The target was a type IV Mrr restriction endonuclease domain-containing protein from Enterococcus alcedinis, or possibly a single domain of it. The site was a largely helical surface, where aromatic and aliphatic side chains lay among charged residues and neighbouring loops.

This was the target sequence: MMTGSEFEHYTKYLLKELGYSNVKVTPSVGDQGIDVIAHKDGVKYGFQCKRWKKNVGNKAVQEVHAGIGFYSLDKGFVITNSNFTQRAEQLAEKLNVELWNRDKLIKLLEQVKRAEIAREKSS

And this was the starting design, an 89-residue minibinder: MDTEKAKEELEKLSRRLALLMMALILGAQSNERLRKIVDKYDKKIAEVRSKNSKSVDIRKKLNEEYKKLVIVQKAYEAGNYEALDPFIQ

A model of the two together, with the target as the first chain:
């Protein structure tokens, strides 16, 4: 069974393959709504990772938004293997928080796989 | 340095396993065959890290395991779940 901690761990490797640098999992003690911090092109990103069977609601978006301030980040994300409620989507749009749902993650994995196949063929 | 090359092969294997685990998480249904394979490789990687082996033999073994995970991933993506059985045990 995959735990939330395992989901965070594997999300870290996905982000590295997508070109994010300095990818670090935050300590679980004293959680401020951000599970992973990463950098890309001078931008500091914070990610909350939700391993759930249910749709992710407003609370995750609120937590990420607060975490942006706490960690002095530029952009926040909620990543889930599930989906988001309509209210979460509406709030995220207002707060400029990015949402990656299951379908988005599938597309990103396909992107990473194609890049890996291309590297294997050129070697 | 053989140490750096072994670390590189281990990280390559770890990355491939991570992508396979993420594919498992995102699948429409759980897949017990694939989960068993992922759990086996998780243990193998932890074991290699704890022993800190640096031999040429370990580099070759890590590359062989990487190639097996590529085969596992292709079979899983094709829906050929019976082809996973040789990789479980």
């Amino acid at each position: 069974m995959m735990t939330g901690s395992e989901f965070e761990h594997y999300t870290k490797y996905l982000l590295k393959e997508l070109g994010y640098s300095n990818v670090k999992v935050t300590p679980s003690v004293g959680d401020q709504g951000i599970d992973v911090i990463a950098h890309k092109d001078g931008v500091k990103y914070g990610f909350q990772c939700k391993r759930w069977k249910k749709n992710v609601g407003n609370k995750a978006v609120q937590e990420v938004h607060a975490g942006i301030g706490f960690y002095s980040l530029d952009k926040g994300f909620v990543i889930t293997n599930s989906n988001f409620t309509q209210r979460a989507e509406q709030l995220a749009e207002k707060l400029n928080v990015e949402l990656w749902n299951r379908d988005k993650l599938i597309k990103l994995l396909e992107q990473v796989k194609r890049a890996e196949i291309a590297r294997e063929k050129s070697s | 340095m053989d140490t750096e090359k072994a670390k590189e092969e281990l990280e390559k294997l770890s990355r491939r396993l991570a992508l396979l685990m993420m594919a498992l998480i995102l699948g429409a249904q759980s897949n017990e065959r694939l989960r068993k394979i992922v759990d086996k490789y998780d243990k193998k990687i932890a074991e290699v890290r704890s022993k800190n082996s640096k031999s040429v033999d370990i580099r070759k073994k890590l590359n062989e395991e990487y190639k097996k995970l590529v085969i596992v991933q292709k079979a899983y993506e094709a829906g050929n779940y019976e082809a996973l059985d040789p990789f479980i045990q």

The binder's first helix supplied most of the nonpolar contact. Its A18, M21, M22 and I25 lay around target F7 and Y10, its L19 met target L109 and V112, and its R15 formed a salt bridge with target E17. From the second helix, binder D42 hydrogen-bonded to target Y10. All structures and changes in binding were computed, and none was checked by measurement.

The first candidate, L26N, was a poorer predicted binder than the starting design, our initial incumbent. Binder L26, in the first helix, had rested against target N81, R102, L105, I106 and L109, with a backbone hydrogen bond to R102. With asparagine, the binder could not be placed reliably. A small polar amide was probably a weak substitute on so greasy a patch.

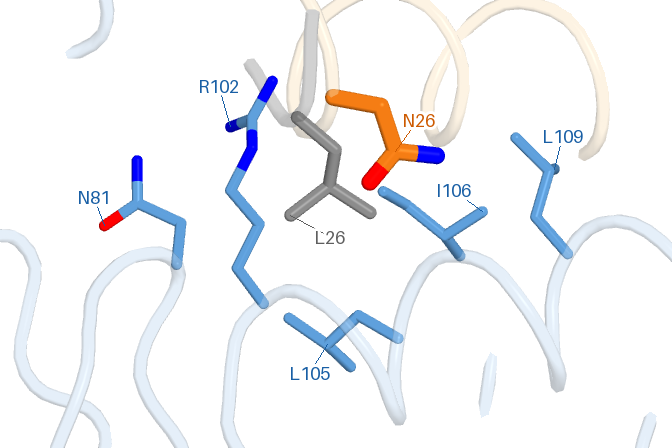
L26N is shown with the old side chain in gray, the new one in orange, and target N81, R102, L105, I106 and L109 in blue. Each close-up shows one of several predicted models, with close polar atoms joined by dashes; the discussion ignores those that don't recur across predictions.

R49I, in the second helix, also gave a poorer predicted binder. The arginine had only grazed target Y13, yet the variant had no dependable pose. So slight a contact did not explain the loss.

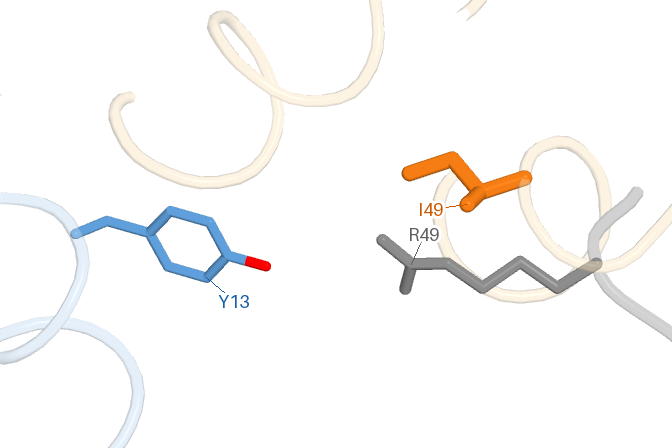
R49I is laid onto the earlier design's pose beside target Y13.

Next came R15M with L26R, a poorer predicted binder than the incumbent. Methionine could not keep the salt bridge to target E17, and arginine brought charge where leucine had met target L105 and I106. No trustworthy pose emerged, and either substitution could have been responsible.

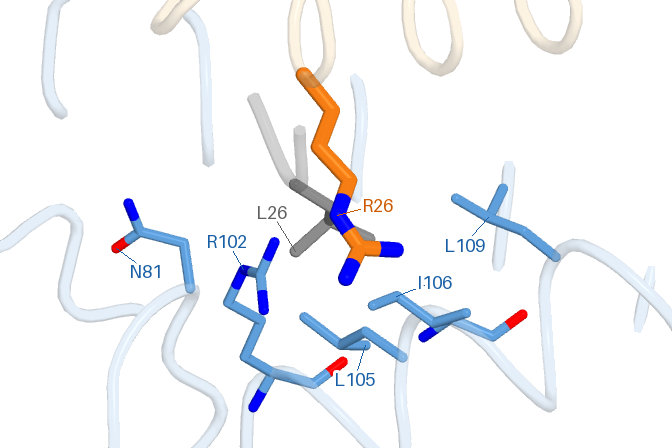
L26R is overlaid on the earlier pose with target N81, R102, L105, I106 and L109.

Combining L19A with L26H likewise produced a poorer predicted binder. Together the two leucines had covered a strip including target L105, I106, L109 and V112. Replacing them with a methyl group and a polar ring left the placement uncertain, plausibly through lost hydrophobic contact.

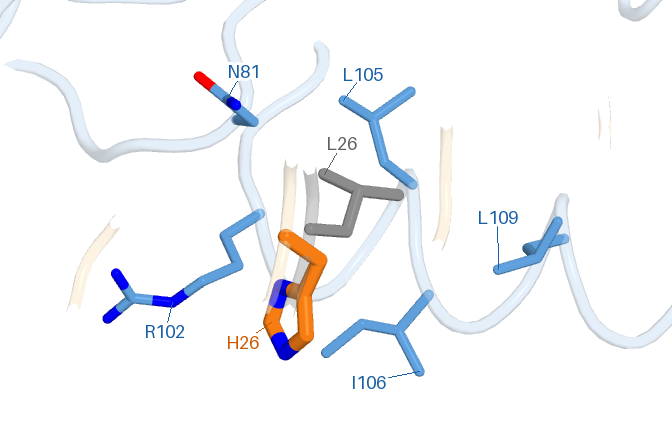
L26H appears with target N81, R102, L105, I106 and L109.

E11K, in the first helix, made a much better predicted binder and became the incumbent. Both glutamate and lysine merely brushed target Y13, but the pose moved. Binder L19 exchanged target V112 for L14, binder I25 exchanged target M2 for R51, and binder Q29 gained a hydrogen bond to the backbone of target W52. Binder R16 lost its salt bridge to target E120. The benefit probably came from this reseating, which the lysine's own contact did not explain.

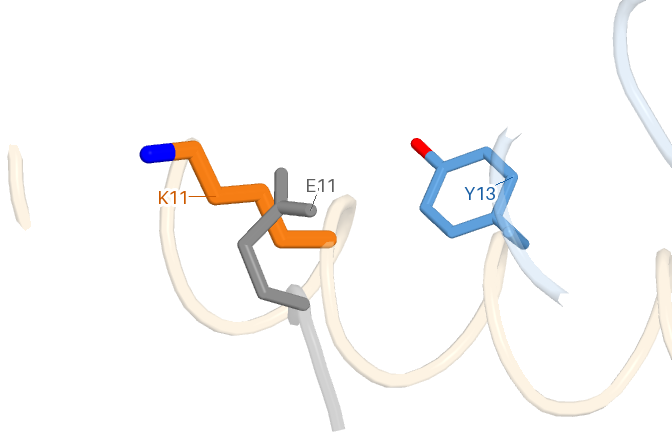
E11K is drawn beside target Y13.

The candidate carrying D2E and K11E was a much poorer predicted binder than the new incumbent. Binder position 2, in a loop, had no lasting contact before or after, and the restored E11 had none either. The pose shifted: binder L19 left target L14 for V112 and E116, and binder R16 rejoined target E120. That resembled an undoing of the previous step, although D2E could have contributed.

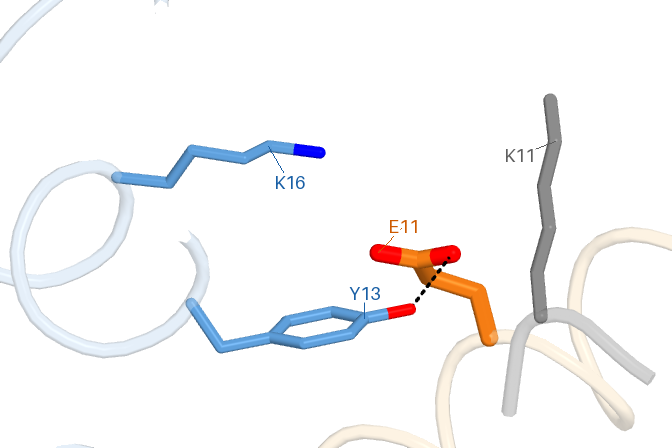
K11E is shown with target Y13 and K16.

With Q29E, the design became a far poorer predicted binder. This first-helix glutamine had hydrogen-bonded to target N81 and the backbone of W52 and K53, while touching S82 and R102. Glutamate instead paired with target K113 in a shifted pose, and binder D42 lost its hydrogen bond to target Y10. An amide can both donate and accept hydrogen bonds, whereas a carboxylate only accepts, which may have suited those target loops less.

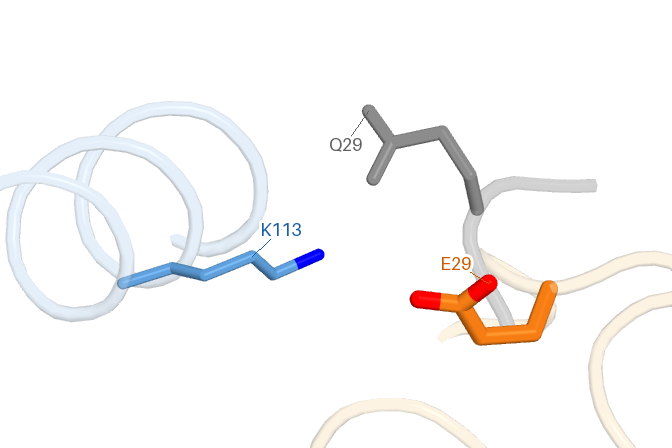
Q29E appears with target K113, the old binder laid onto the new pose.

L19I yielded a much poorer predicted binder. Leucine had lain against target L14, while isoleucine met target L109 and V112. As the binder moved, its I25 lost target N81, and its Q29 lost target S82 and the K53 backbone. Branching closer to the backbone may have changed how the helix sat, even with size and hydrophobicity preserved.

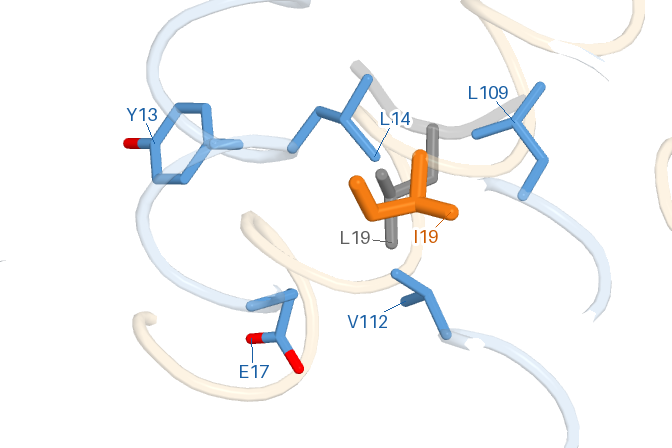
L19I is drawn with target Y13, L14, E17, L109 and V112.

R15F together with I45L gave a poorer predicted binder. Phenylalanine kept the arginine's packing against target Y13 and E17, but lacked its salt bridges to target E17 and E116. In the second helix, binder position 45 only skimmed the target with either side chain. The lost charge pairing seemed the likelier cause, though it was not isolated.

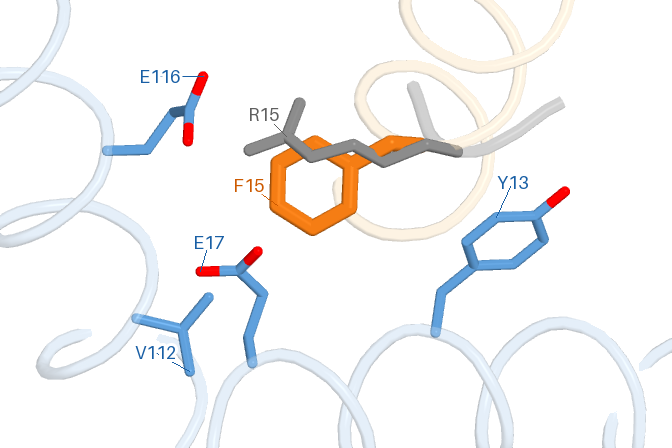
R15F is shown with target Y13, E17, V112 and E116.

A18F and S30D, both in the first helix, made a far poorer predicted binder. Alanine had fitted against target Y10 and Y13, whereas phenylalanine met target Y13, L14 and V112, and binder R15 lost its salt bridge to target E17. Aspartate gave up the serine's faint contact with target R102. The bulky ring may have displaced the helix, but the two effects could not be separated.

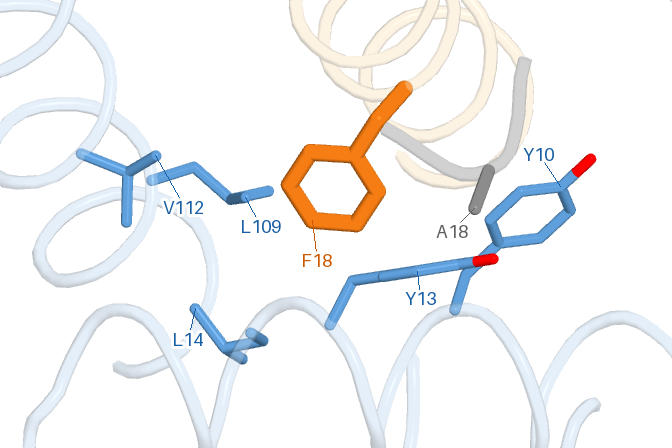
A18F appears with target Y10, Y13, L14, L109 and V112.

The candidate with L19G was a much poorer predicted binder. Glycine left no side chain to meet target L14, and it tends to destabilize helices. Either effect might explain why no reliable pose was found.

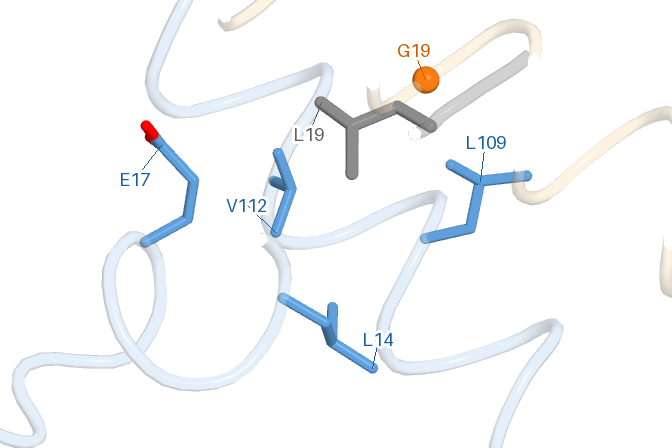
L19G is drawn with target L14, E17, L109 and V112.

L26R, now on its own, gave a far poorer predicted binder. The incumbent's leucine had nestled against target N81, R102, L105 and I106, and the variant could not be placed with confidence. A positive charge presumably fitted badly beside two aliphatic residues and another arginine.

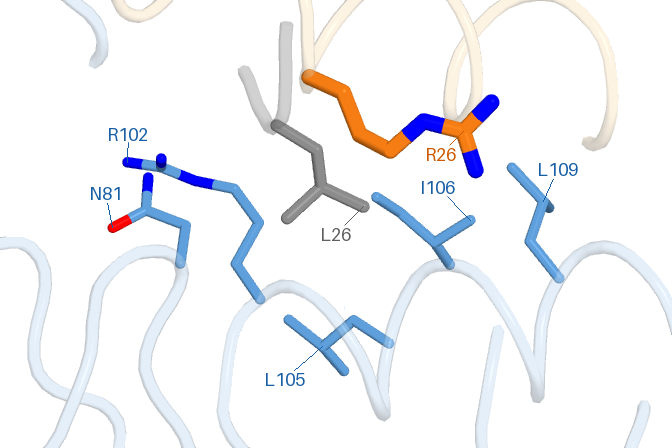
L26R is shown with target N81, R102, L105, I106 and L109.

From D42E came a much poorer predicted binder. The aspartate had touched target E6, hydrogen-bonded to target Y10 and formed a salt bridge with target R51. Glutamate kept the charge but added a methylene, and the pose became uncertain, suggesting that reach mattered here.

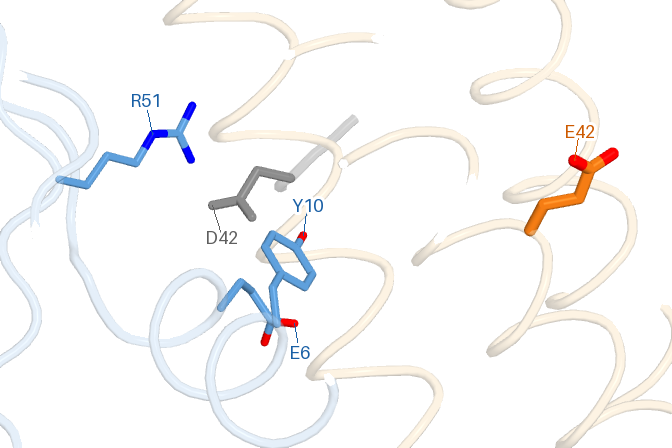
D42E is laid onto the earlier pose with target E6, Y10 and R51.

K11E paired with N52D was a better predicted binder and took over as the incumbent. Where lysine had barely reached target Y13, glutamate now packed against it, hydrogen-bonded to it and formed a salt bridge with target K16. Binder position 52, in a loop, made no lasting contact in either form. Glutamate at position 11 had lacked these interactions in the starting design and alongside D2E, so its value apparently depended on N52D.

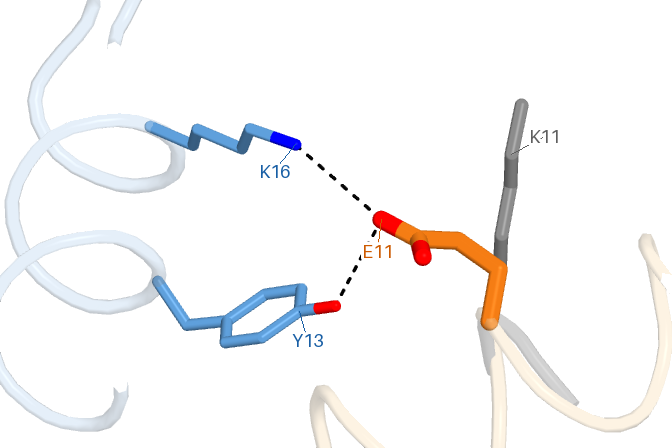
K11E appears beside target Y13 and K16.

I25Q with R35G produced a poorer predicted binder than that incumbent. Isoleucine had sat among target F7, Y10, R51 and N81, while glutamine met only target M2. Glycine, in the second helix, removed a positive charge near target K53, but the pose shifted and binder E11 lost its salt bridge to target K16. Lost packing or a looser helix may have outweighed any relief from repulsion.

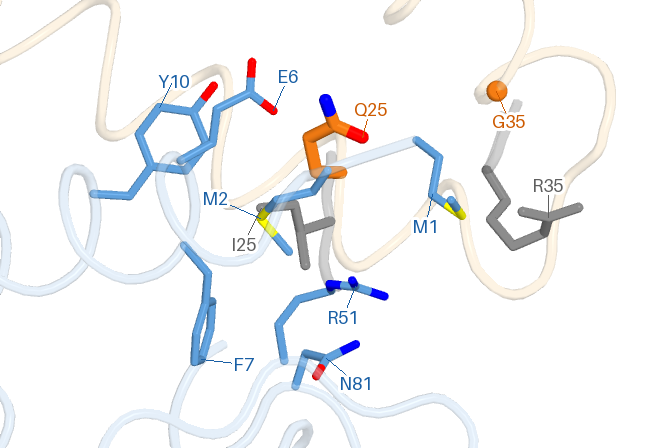
I25Q and R35G are drawn with target M1, M2, E6, F7, Y10, R51 and N81.

The candidate combining G27D and N31P was a far poorer predicted binder. Binder G27, in the first helix, had lightly touched target R102, and binder N31, in a loop, had no lasting contact. The variant had no dependable pose, which those sparse contacts did not explain. Crowding by aspartate and backbone restriction by proline were both possible.

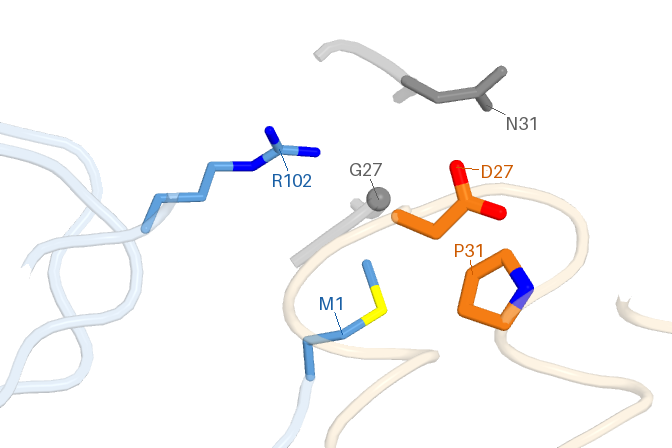
G27D and N31P are shown with target M1 and R102.

The best design overall was therefore the one reached through K11E and N52D: MDTEKAKEELEKLSRRLALLMMALILGAQSNERLRKIVDKYDKKIAEVRSKDSKSVDIRKKLNEEYKKLVIVQKAYEAGNYEALDPFIQ

Because position 11 had returned to glutamate, it differed from the start only by N52D, yet it was a much better predicted binder. That comparison isolated the loop substitution. With no steady contact of its own, D52 presumably acted indirectly, by a route the contacts did not reveal.

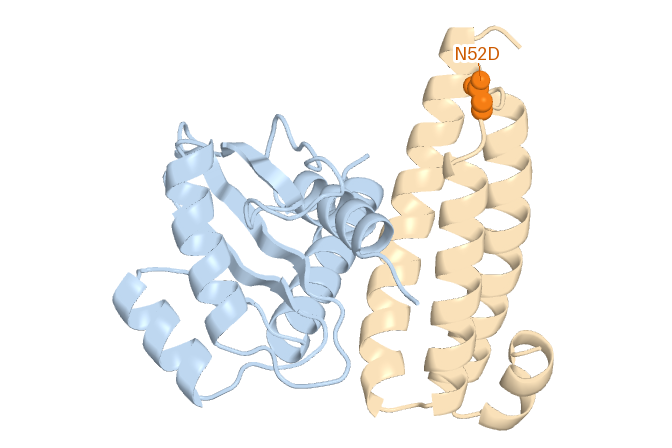
The whole final complex is shown with the target in pale blue, the binder in pale orange and the N52D side chain as orange spheres.

So what did this target want from a binder? The predictions favored a first helix with a closely fitted hydrophobic face: a small A18 against target Y10 and Y13, L19 against target L14, M22 and I25 over target F7 and Y10, and L26 against target L105 and I106. Around that face they favored specific polar partners: the amide of binder Q29 at the backbone of target W52 and K53, a positive R15 opposite target E17, and a short, acidic D42 reaching target Y10 and R51. With D52 in its loop, the binder also used E11 to engage target Y13 and K16.

The predictions disfavored polar or charged replacements for binder L26, isoleucine or glycine at 19, and glutamate at 29 or 42. Bulk at binder position 18, polarity at 25 and loss of charge at 15 also looked unfavorable, though each was tested only alongside another substitution.